# Reading an antibody interface with a DUF4224 protein, residue by residue

The target is a DUF4224 domain-containing protein, and the sequence used here may be one domain of it. The site is mostly helical, with acidic, basic and hydrophobic side chains alongside a few loop residues.

Target sequence: METEILSDEELAELTGYKARAYQRRWLIDRHWVFVESRGKRPLVGRMYARMKLGVISPTIADPNPPPAAPAWTPDFSRVN

The binder is an antibody Fv, starting from: VH: QVQLQESGPGLVKPSQTLSLTCSFSGFSLSTDKITVGWIRQPSGKGLEWLAYILLSGLTAYNPSLKSRLTISKDTSKNQVSLKITSVTAADTAVYFCARAVKLILVYWGQGTLVTVSS VL: DIQMTQSTSSLSASVGDRVTITCRASQRITGDLAWYQQKPGKAVKLLIYYASSLQSGVPSRFSGSGSGTDYTLTISSLQQEDFATYFCQQNFDTPLTFGQGTKLEIK

Predicted complex (target, then binder):
């Protein structure tokens, strides 16, 4: 069963650090929204993390037609 | 030594769903808890990161593909899969899977070409 | 999104040359930068991670440097097997993004 807050394991895997101070620095440097417990433990919301990481919303109501993509990739590979 | 192998359909028609599989040798998803990412490269073009799935099962996606991506793992088959819905010619590329260590793409597969054509 | 720019798309050099390939990030990335080597028909190979750390099994003629927005890959004495395409990539924030690549060709 998934909790509303990322587990210590998930947070360590996401940030690459087990130490709370380094986890907080990692989140601050990347402008993540989080709160701290009294022990300075970073508390990151699961739904927020999924959205921040580009995960699709659980409610899928997308009426969009198939895209008419251009001949080149318009995103990161072509930004000037 | 970690070995990864991509498997895909080769040819897919526009508007269909592209399904890709990454298989592992020498390791088990059920015991070796592996972080996996997917990257693609259109012919003569740069690399584009698509998704990763963490040891915990937490997923991340490139938002430029507008929710068309789903990454999942199947520990019973020792595989990670990627699906891309509603494909167009712009999705024609060589697709790579890679094992990540601390989110660094350390070991890559050889790639599999997928062509989207009528 | 963080754009990674490799200003040189192609570079010609000879065996024994010292070669430098540059990569610029659109914002500061705290050294979360990797370099990869790609040859046709072969798996992409990680060379450098965290801007300057050499991956196990990579020859010591490869080195990485830089901080903030500006990063370089250096090959101190080019060997025949080093002719390939080189990509930088940031893993500071999602989406993970790559430079467009620098193709190193034999002169």
């Amino acid at each position: 069963m998934e909790t509303e807050i990322l587990s210590d394991e998930e947070l360590a895997e996401l940030t690459g650090y087990k130490a709370r101070a380094y986890q907080r620095r990692w989140l601050i440097d990347r402008h993540w929204v989080f709160v701290e417990s009294r022990g300075k433990r970073p508390l990151v919301g699961r739904m927020y993390a999924r959205m921040k990481l580009g995960v699709i919303s659980p409610t899928i109501a997308d009426p969009n037609p198939p895209p008419a993509a251009p001949a080149w990739t318009p995103d990161f590979s072509r930004v000037n | 030594q970690v070995q990864l192998q991509e498997s895909g359909p080769g040819l897919v028609k526009p508007s269909q769903t592209l399904s890709l599989t990454c298989s592992f040798s020498g390791f088990s998803l059920s015991t070796d808890k592996i972080t996996v990412g997917w990257i693609r490269q259109p012919s003569g073009k740069g690399l584009e990161w698509l998704a990763y799935i963490l040891l915990s099962g937490l997923t991340a996606y490139n938002p430029s593909l507008k929710s068309r991506l789903t990454i999942s793992k199947d520990t019973s088959k020792n595989q990670v899969s990627l699906k891309i819905t509603s494909v167009t010619a712009a999705d024609t590329a060589v697709y790579f899977c890679a094992r990540a260590v601390k989110l660094i793409l350390v070991y890559w597969g050889q790639g599999t070409l997928v062509t989207v054509s009528s | 999104d963080i754009q990674m720019t490799q200003s040189t798309s192609s570079l010609s050099a000879s065996v024994g040359d010292r070669v430098t390939i540059t990569c610029r990030a659109s914002q500061r990335i705290t050294g979360d930068l990797a370099w990869y080597q790609q040859k046709p028909g072969k798996a992409v190979k990680l060379l450098i991670y965290y801007a300057s750390s050499l991956q196990s099994g990579v020859p010591s003629r490869f080195s990485g440097s830089g901080s903030g927005t500006d990063y370089t890959l250096t090959i101190s004495s080019l060997q025949q097997e080093d002719f390939a395409t080189y990509f930088c990539q940031q893993n500071f924030d999602t989406p993970l993004t790559f430079g467009q690549g620098t193709k190193l060709e034999i002169k």

Residues are numbered sequentially along each chain, not by an antibody scheme. All structures and binding effects here are computed and would need experiments to confirm them. Each variant is built on and compared with the best design so far, called the reference.

## 1. What does light-chain Phe92Lys do?

Light-chain Phe92, in CDR-L3, rests against target Asp29 and Arg30, and its backbone hydrogen-bonds to Arg30. Lysine is predicted to diminish binding. The variant has no reliable pose, but lost aromatic packing is a plausible cause.

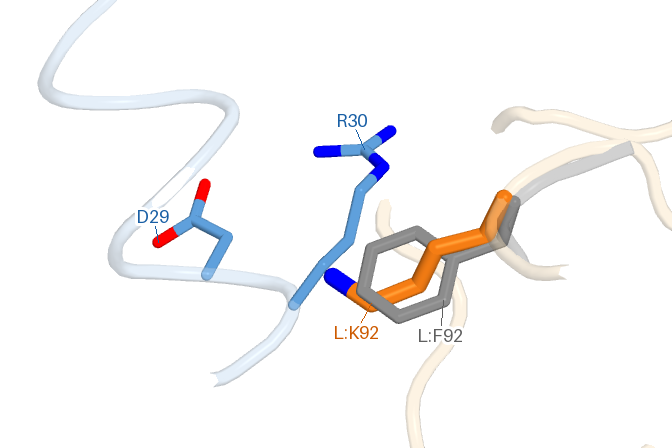
Light-chain Phe92Lys is overlaid on the reference pose near target Asp29 and Arg30, with the old side chain gray, the new one orange and target residues blue. These views use one predicted model apiece and draw its polar contacts as dashes; the discussion ignores those that don't recur across predictions.

## 2. How does heavy-chain Ala60Ile fare?

Heavy-chain Ala60, in CDR-H2, sits against target Leu53. The isoleucine variant is a poorer predicted binder. Its placement is uncertain, though a branched side chain may fit awkwardly here.

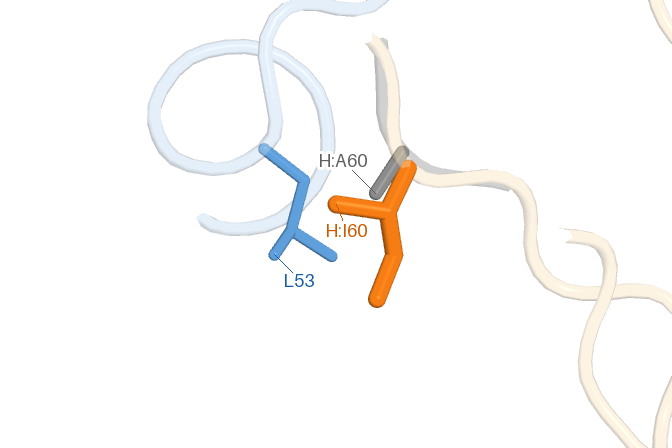
Heavy-chain Ala60Ile is overlaid on the reference pose beside target Leu53.

## 3. What about heavy-chain Ala60Val?

Valine adds less bulk at the same contact with target Leu53. This variant is predicted to bind more weakly. No dependable pose emerges, and the branching that valine shares with isoleucine may be responsible.

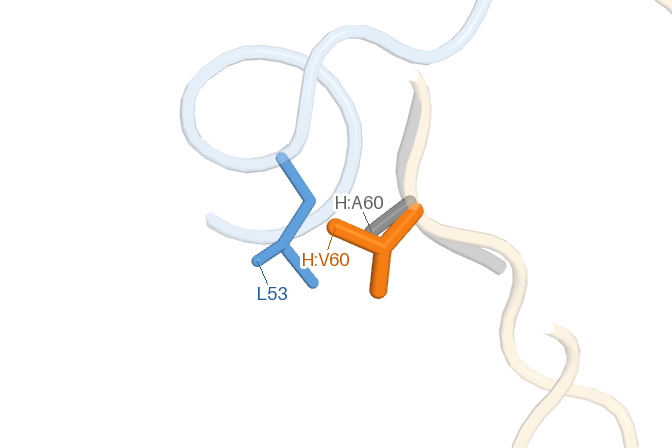
Heavy-chain Ala60Val is superimposed on the reference pose near target Leu53.

## 4. What follows from light-chain Thr94Ile?

Light-chain Thr94, in CDR-L3, only grazes target Lys52 and Leu53. Predicted binding is about the same, so threonine stays. The pose shifts, but isoleucine touches both residues just as lightly, suggesting that the hydroxyl contributes little.

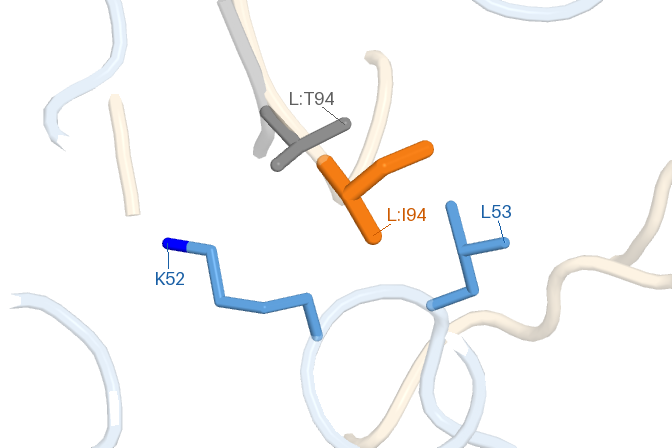
Light-chain Thr94Ile appears with target Lys52 and Leu53.

## 5. How does light-chain Phe92Asn compare?

A small polar amide replaces the ring lying against target Asp29 and Arg30. The substitution is predicted to diminish binding. No trustworthy pose is available, but asparagine probably cannot match the ring's broad packing surface.

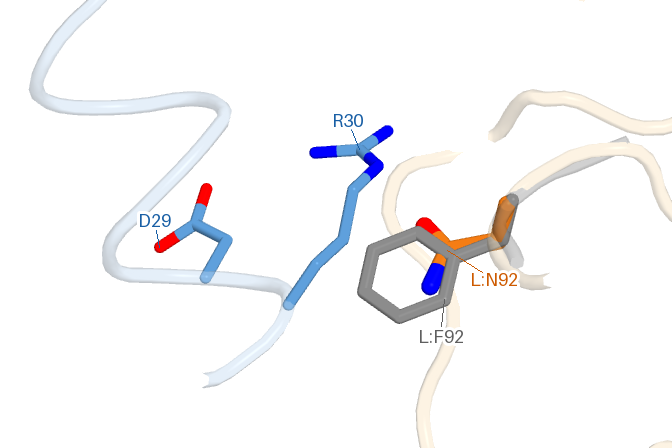
Light-chain Phe92Asn is overlaid on the reference pose by target Asp29 and Arg30.

## 6. What does heavy-chain Leu58Val do?

Heavy-chain Leu58, in CDR-H2, makes a hydrophobic contact with target Leu53. The valine variant is predicted to bind far more weakly. Its pose is unreliable, although the shorter side chain may simply lack the reach.

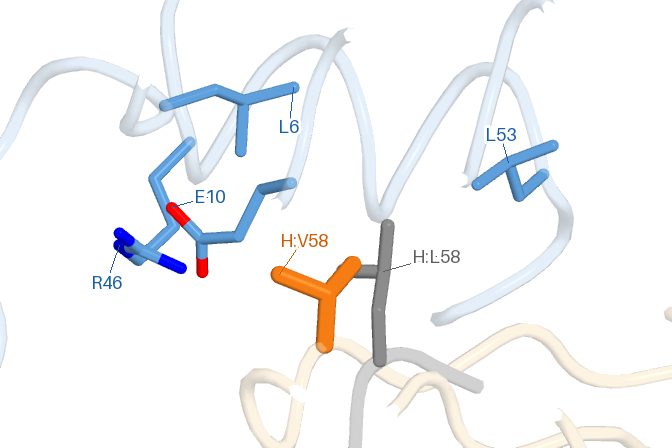
Heavy-chain Leu58Val appears with target Leu6, Glu10, Arg46 and Leu53.

## 7. How does heavy-chain Ala60Met fare?

A long, unbranched side chain replaces the methyl group touching target Leu53. Predicted binding is essentially unchanged, and alanine stays. Methionine keeps the contact in a shifted pose, which suggests that shape and flexibility matter more here than size alone.

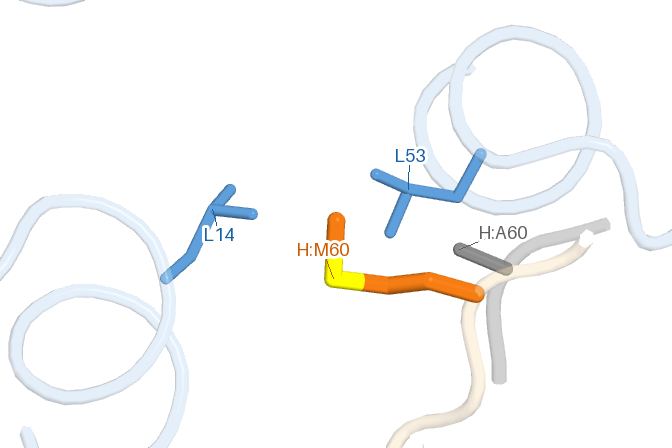
Heavy-chain Ala60Met is shown with target Leu14 and Leu53.

## 8. What comes of heavy-chain Thr35Leu?

Heavy-chain Thr35, in CDR-H1, has no consistent contact with the target. The variant is a comparable predicted binder and is not kept. Leucine finds no steady partner either, while a shift in pose brings heavy-chain Lys33 near the like-charged target Lys18.

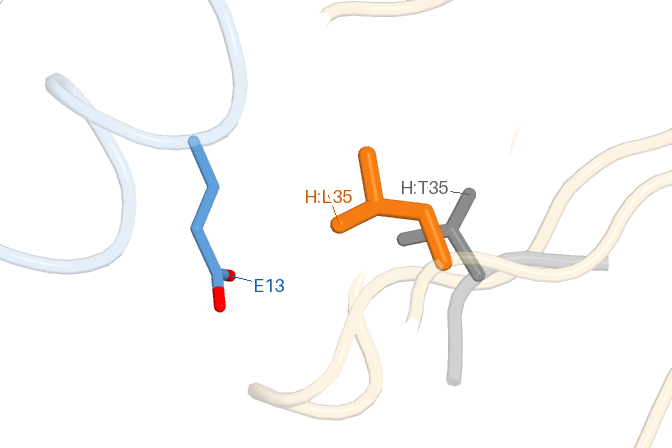
Heavy-chain Thr35Leu is shown with target Glu13.

## 9. What about heavy-chain Thr35His?

The same unengaged threonine now gives way to a polar ring. This substitution is predicted to boost binding, and the variant becomes the reference. The pose shifts and histidine settles against target Glu13, where its ring probably suits the acidic surroundings better than leucine does.

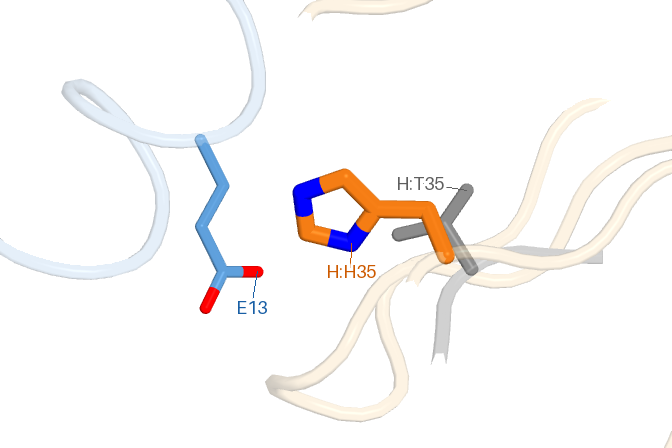
Heavy-chain Thr35His is shown with target Glu13.

## 10. How does heavy-chain Ala60Leu compare?

Leucine replaces the alanine against target Leu53, branching one carbon farther out than valine. The result is a far poorer predicted binder. Its pose is uncertain, but all three branched replacements lose ground, consistent with a space that only a small or pliable residue fits.

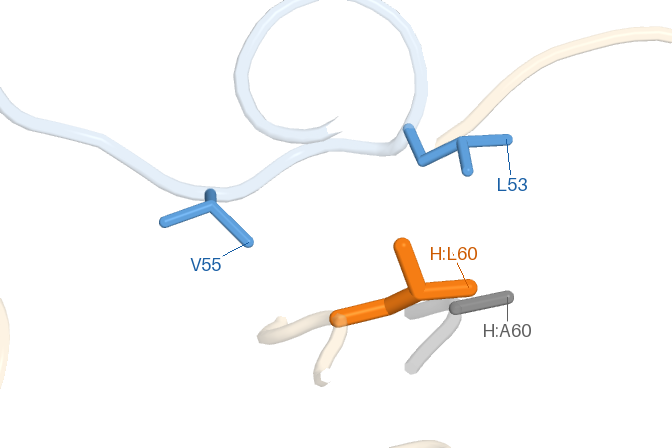
Heavy-chain Ala60Leu appears with target Leu53 and Val55.

## 11. What does heavy-chain Ser56Thr + Leu58Val do?

Heavy-chain Ser56, in CDR-H2, hydrogen-bonds to target Glu13 through both backbone and side chain, while heavy-chain Leu58 now contacts target Leu14 and Leu53. Together the substitutions are predicted to diminish binding sharply. The variant cannot be placed reliably. Leu58Val was costly alone and may explain the loss, so the effect of Ser56Thr remains unknown.

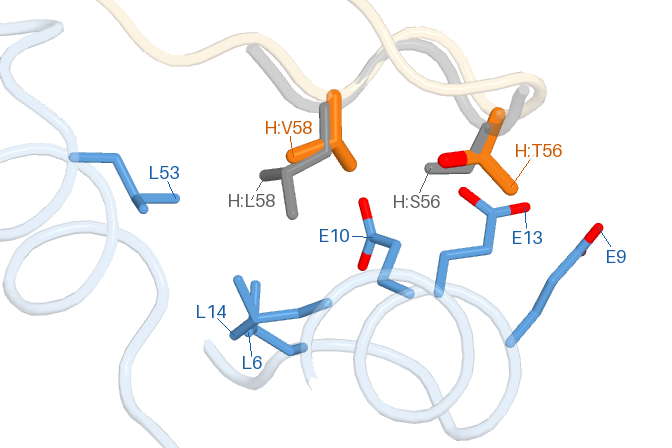
Heavy-chain Ser56Thr + Leu58Val is overlaid on the reference pose near target Leu6, Glu9, Glu10, Glu13, Leu14 and Leu53.

## 12. How does light-chain Phe92Asp fare?

A negative charge replaces the ring beside target Asp29 and Arg30. This variant is predicted to bind far more weakly. With no dependable pose, one can only infer that lost packing and repulsion from Asp29 outweigh any attraction to Arg30.

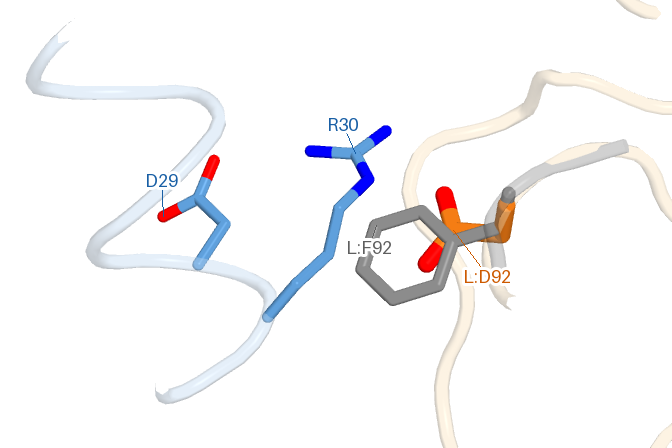
Light-chain Phe92Asp is superimposed on the reference pose by target Asp29 and Arg30.

## 13. What follows from light-chain Thr94Lys?

The threonine brushing target Lys52 and Leu53 becomes a long, positive residue. The change is predicted to diminish binding. The new contacts are uncertain, but repulsion from target Lys52 could contribute.

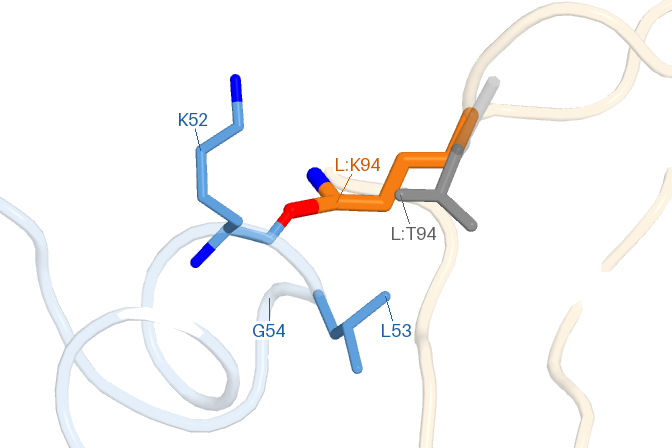
Light-chain Thr94Lys appears with target Lys52, Leu53 and Gly54.

## 14. What does heavy-chain Thr59Ile do?

Heavy-chain Thr59, in CDR-H2, makes only glancing contact with target Leu53 and Val55. The isoleucine variant is predicted to bind more tightly and becomes the reference. In a shifted pose, isoleucine rests against target Val55, probably giving that hydrophobic residue a better partner than threonine.

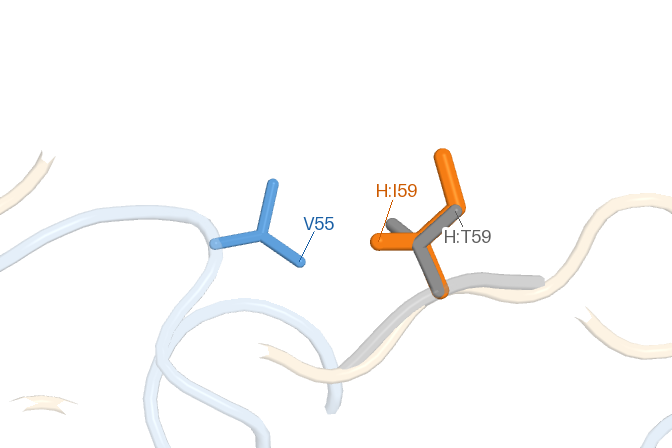
Heavy-chain Thr59Ile is shown beside target Val55, with the earlier binder overlaid on the new pose.

## 15. How does light-chain Thr94Asn compare?

A neutral amide replaces the threonine skimming target Lys52 and Leu53. Predicted binding holds roughly steady, so the reference stands. The pose shifts and asparagine grazes only Leu53, as might be expected of a peripheral position.

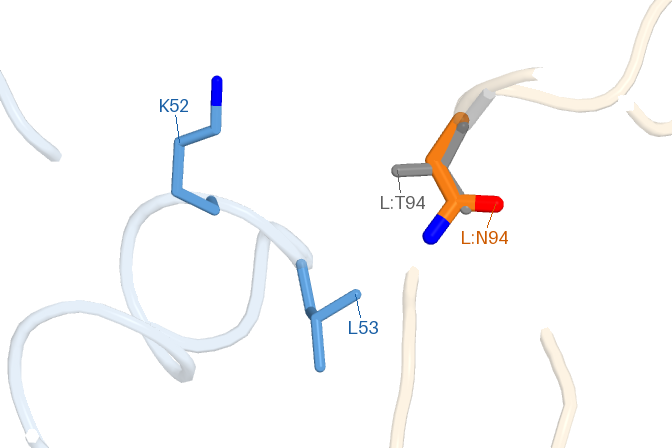
Light-chain Thr94Asn appears with target Lys52 and Leu53.

## 16. What comes of heavy-chain Leu55Ser + light-chain Leu96Trp?

In the reference, heavy-chain Leu55 of CDR-H2 lightly touches target Glu9 and Glu13, while light-chain Leu96 of CDR-L3 has no lasting target contact. The pair is predicted to boost binding, and both substitutions carry forward.

The new serine hydrogen-bonds to target Glu13, whereas the tryptophan finds no steady partner on the target. As the pose shifts, target Glu9 gains a salt bridge with heavy-chain Lys33 and packing from heavy-chain Ser56. A small hydrogen-bond donor plausibly suits this acidic patch, but neither substitution is tested alone, so neither can take the credit.

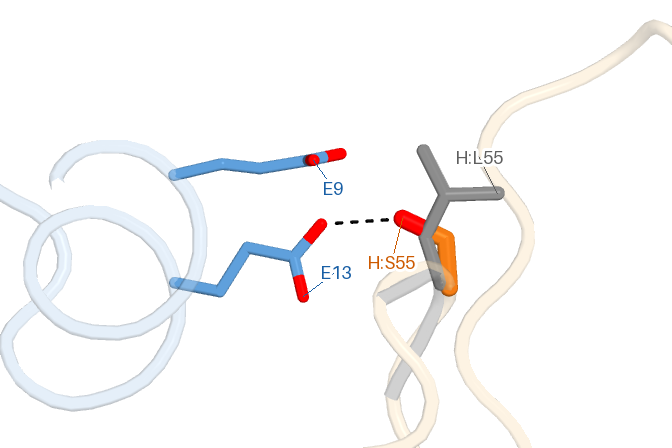
Heavy-chain Leu55Ser is shown with target Glu9 and Glu13.

## 17. How does light-chain Thr94Trp fare?

A large aromatic side chain replaces the threonine just touching target Lys52 and Leu53. The variant is a poorer predicted binder and is not kept. Tryptophan does pack against Leu53, so the contacts do not explain the loss.

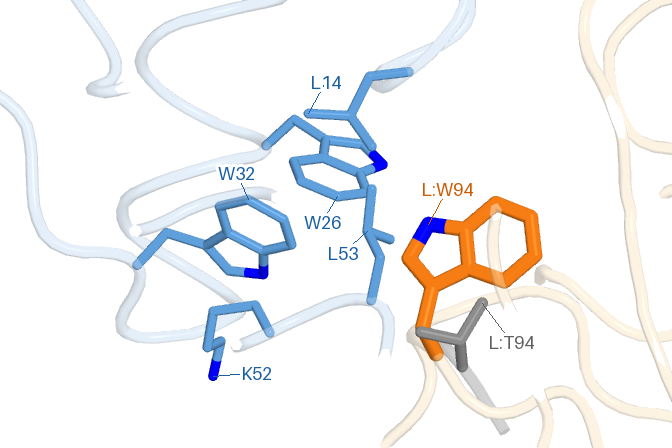
Light-chain Thr94Trp appears with target Leu14, Trp26, Trp32, Lys52 and Leu53.

## What this target wants from a binder

The best design overall is variant 16, carrying heavy-chain Thr35His + Leu55Ser + Thr59Ile and light-chain Leu96Trp. It is a far better predicted binder than the start, with a moderately confident modelled interface.

Its sequence: VH: QVQLQESGPGLVKPSQTLSLTCSFSGFSLSTDKIHVGWIRQPSGKGLEWLAYILSSGLIAYNPSLKSRLTISKDTSKNQVSLKITSVTAADTAVYFCARAVKLILVYWGQGTLVTVSS VL: DIQMTQSTSSLSASVGDRVTITCRASQRITGDLAWYQQKPGKAVKLLIYYASSLQSGVPSRFSGSGSGTDYTLTISSLQQEDFATYFCQQNFDTPWTFGQGTKLEIK

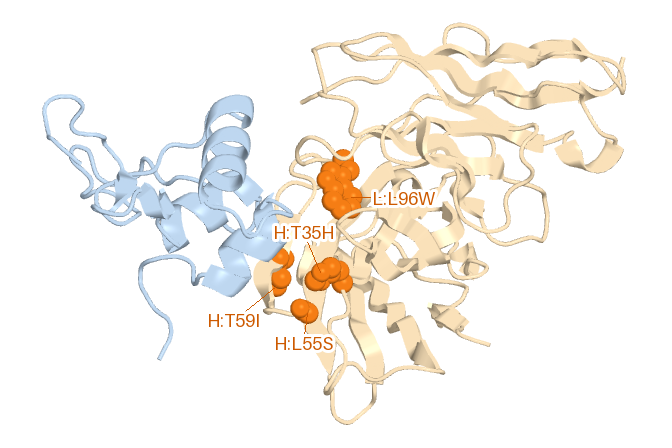
The final complex has the target in pale blue, the binder in pale orange and side chains that differ from the start as orange spheres.

Facing target Glu9, Glu10 and Glu13, the predictions favor mostly polar partners: heavy-chain His35 for packing, Ser55 and Ser56 for hydrogen bonds, and Lys33 for a salt bridge. Heavy-chain Leu54 adds packing against target Glu13. Support for heavy-chain Ser55 comes only in combination with light-chain Trp96.

Around target Leu53 to Val55, they favor hydrophobic side chains of particular shapes: isoleucine at heavy-chain position 59 and alanine at 60, where methionine is tolerated. Heavy-chain Tyr61 packs here too and shares a backbone hydrogen bond with target Leu53. Leucine is preferred to valine at heavy-chain position 58, although it is not among the final model's main contacts.

At target Asp29 and Arg30, the predictions favor keeping the ring of light-chain Phe92, with light-chain Asp32 forming a salt bridge to Arg30 and light-chain Asp93 resting against that arginine.

They disfavor branched residues at heavy-chain position 60, polar or charged replacements for light-chain Phe92, and lysine or tryptophan at light-chain position 94.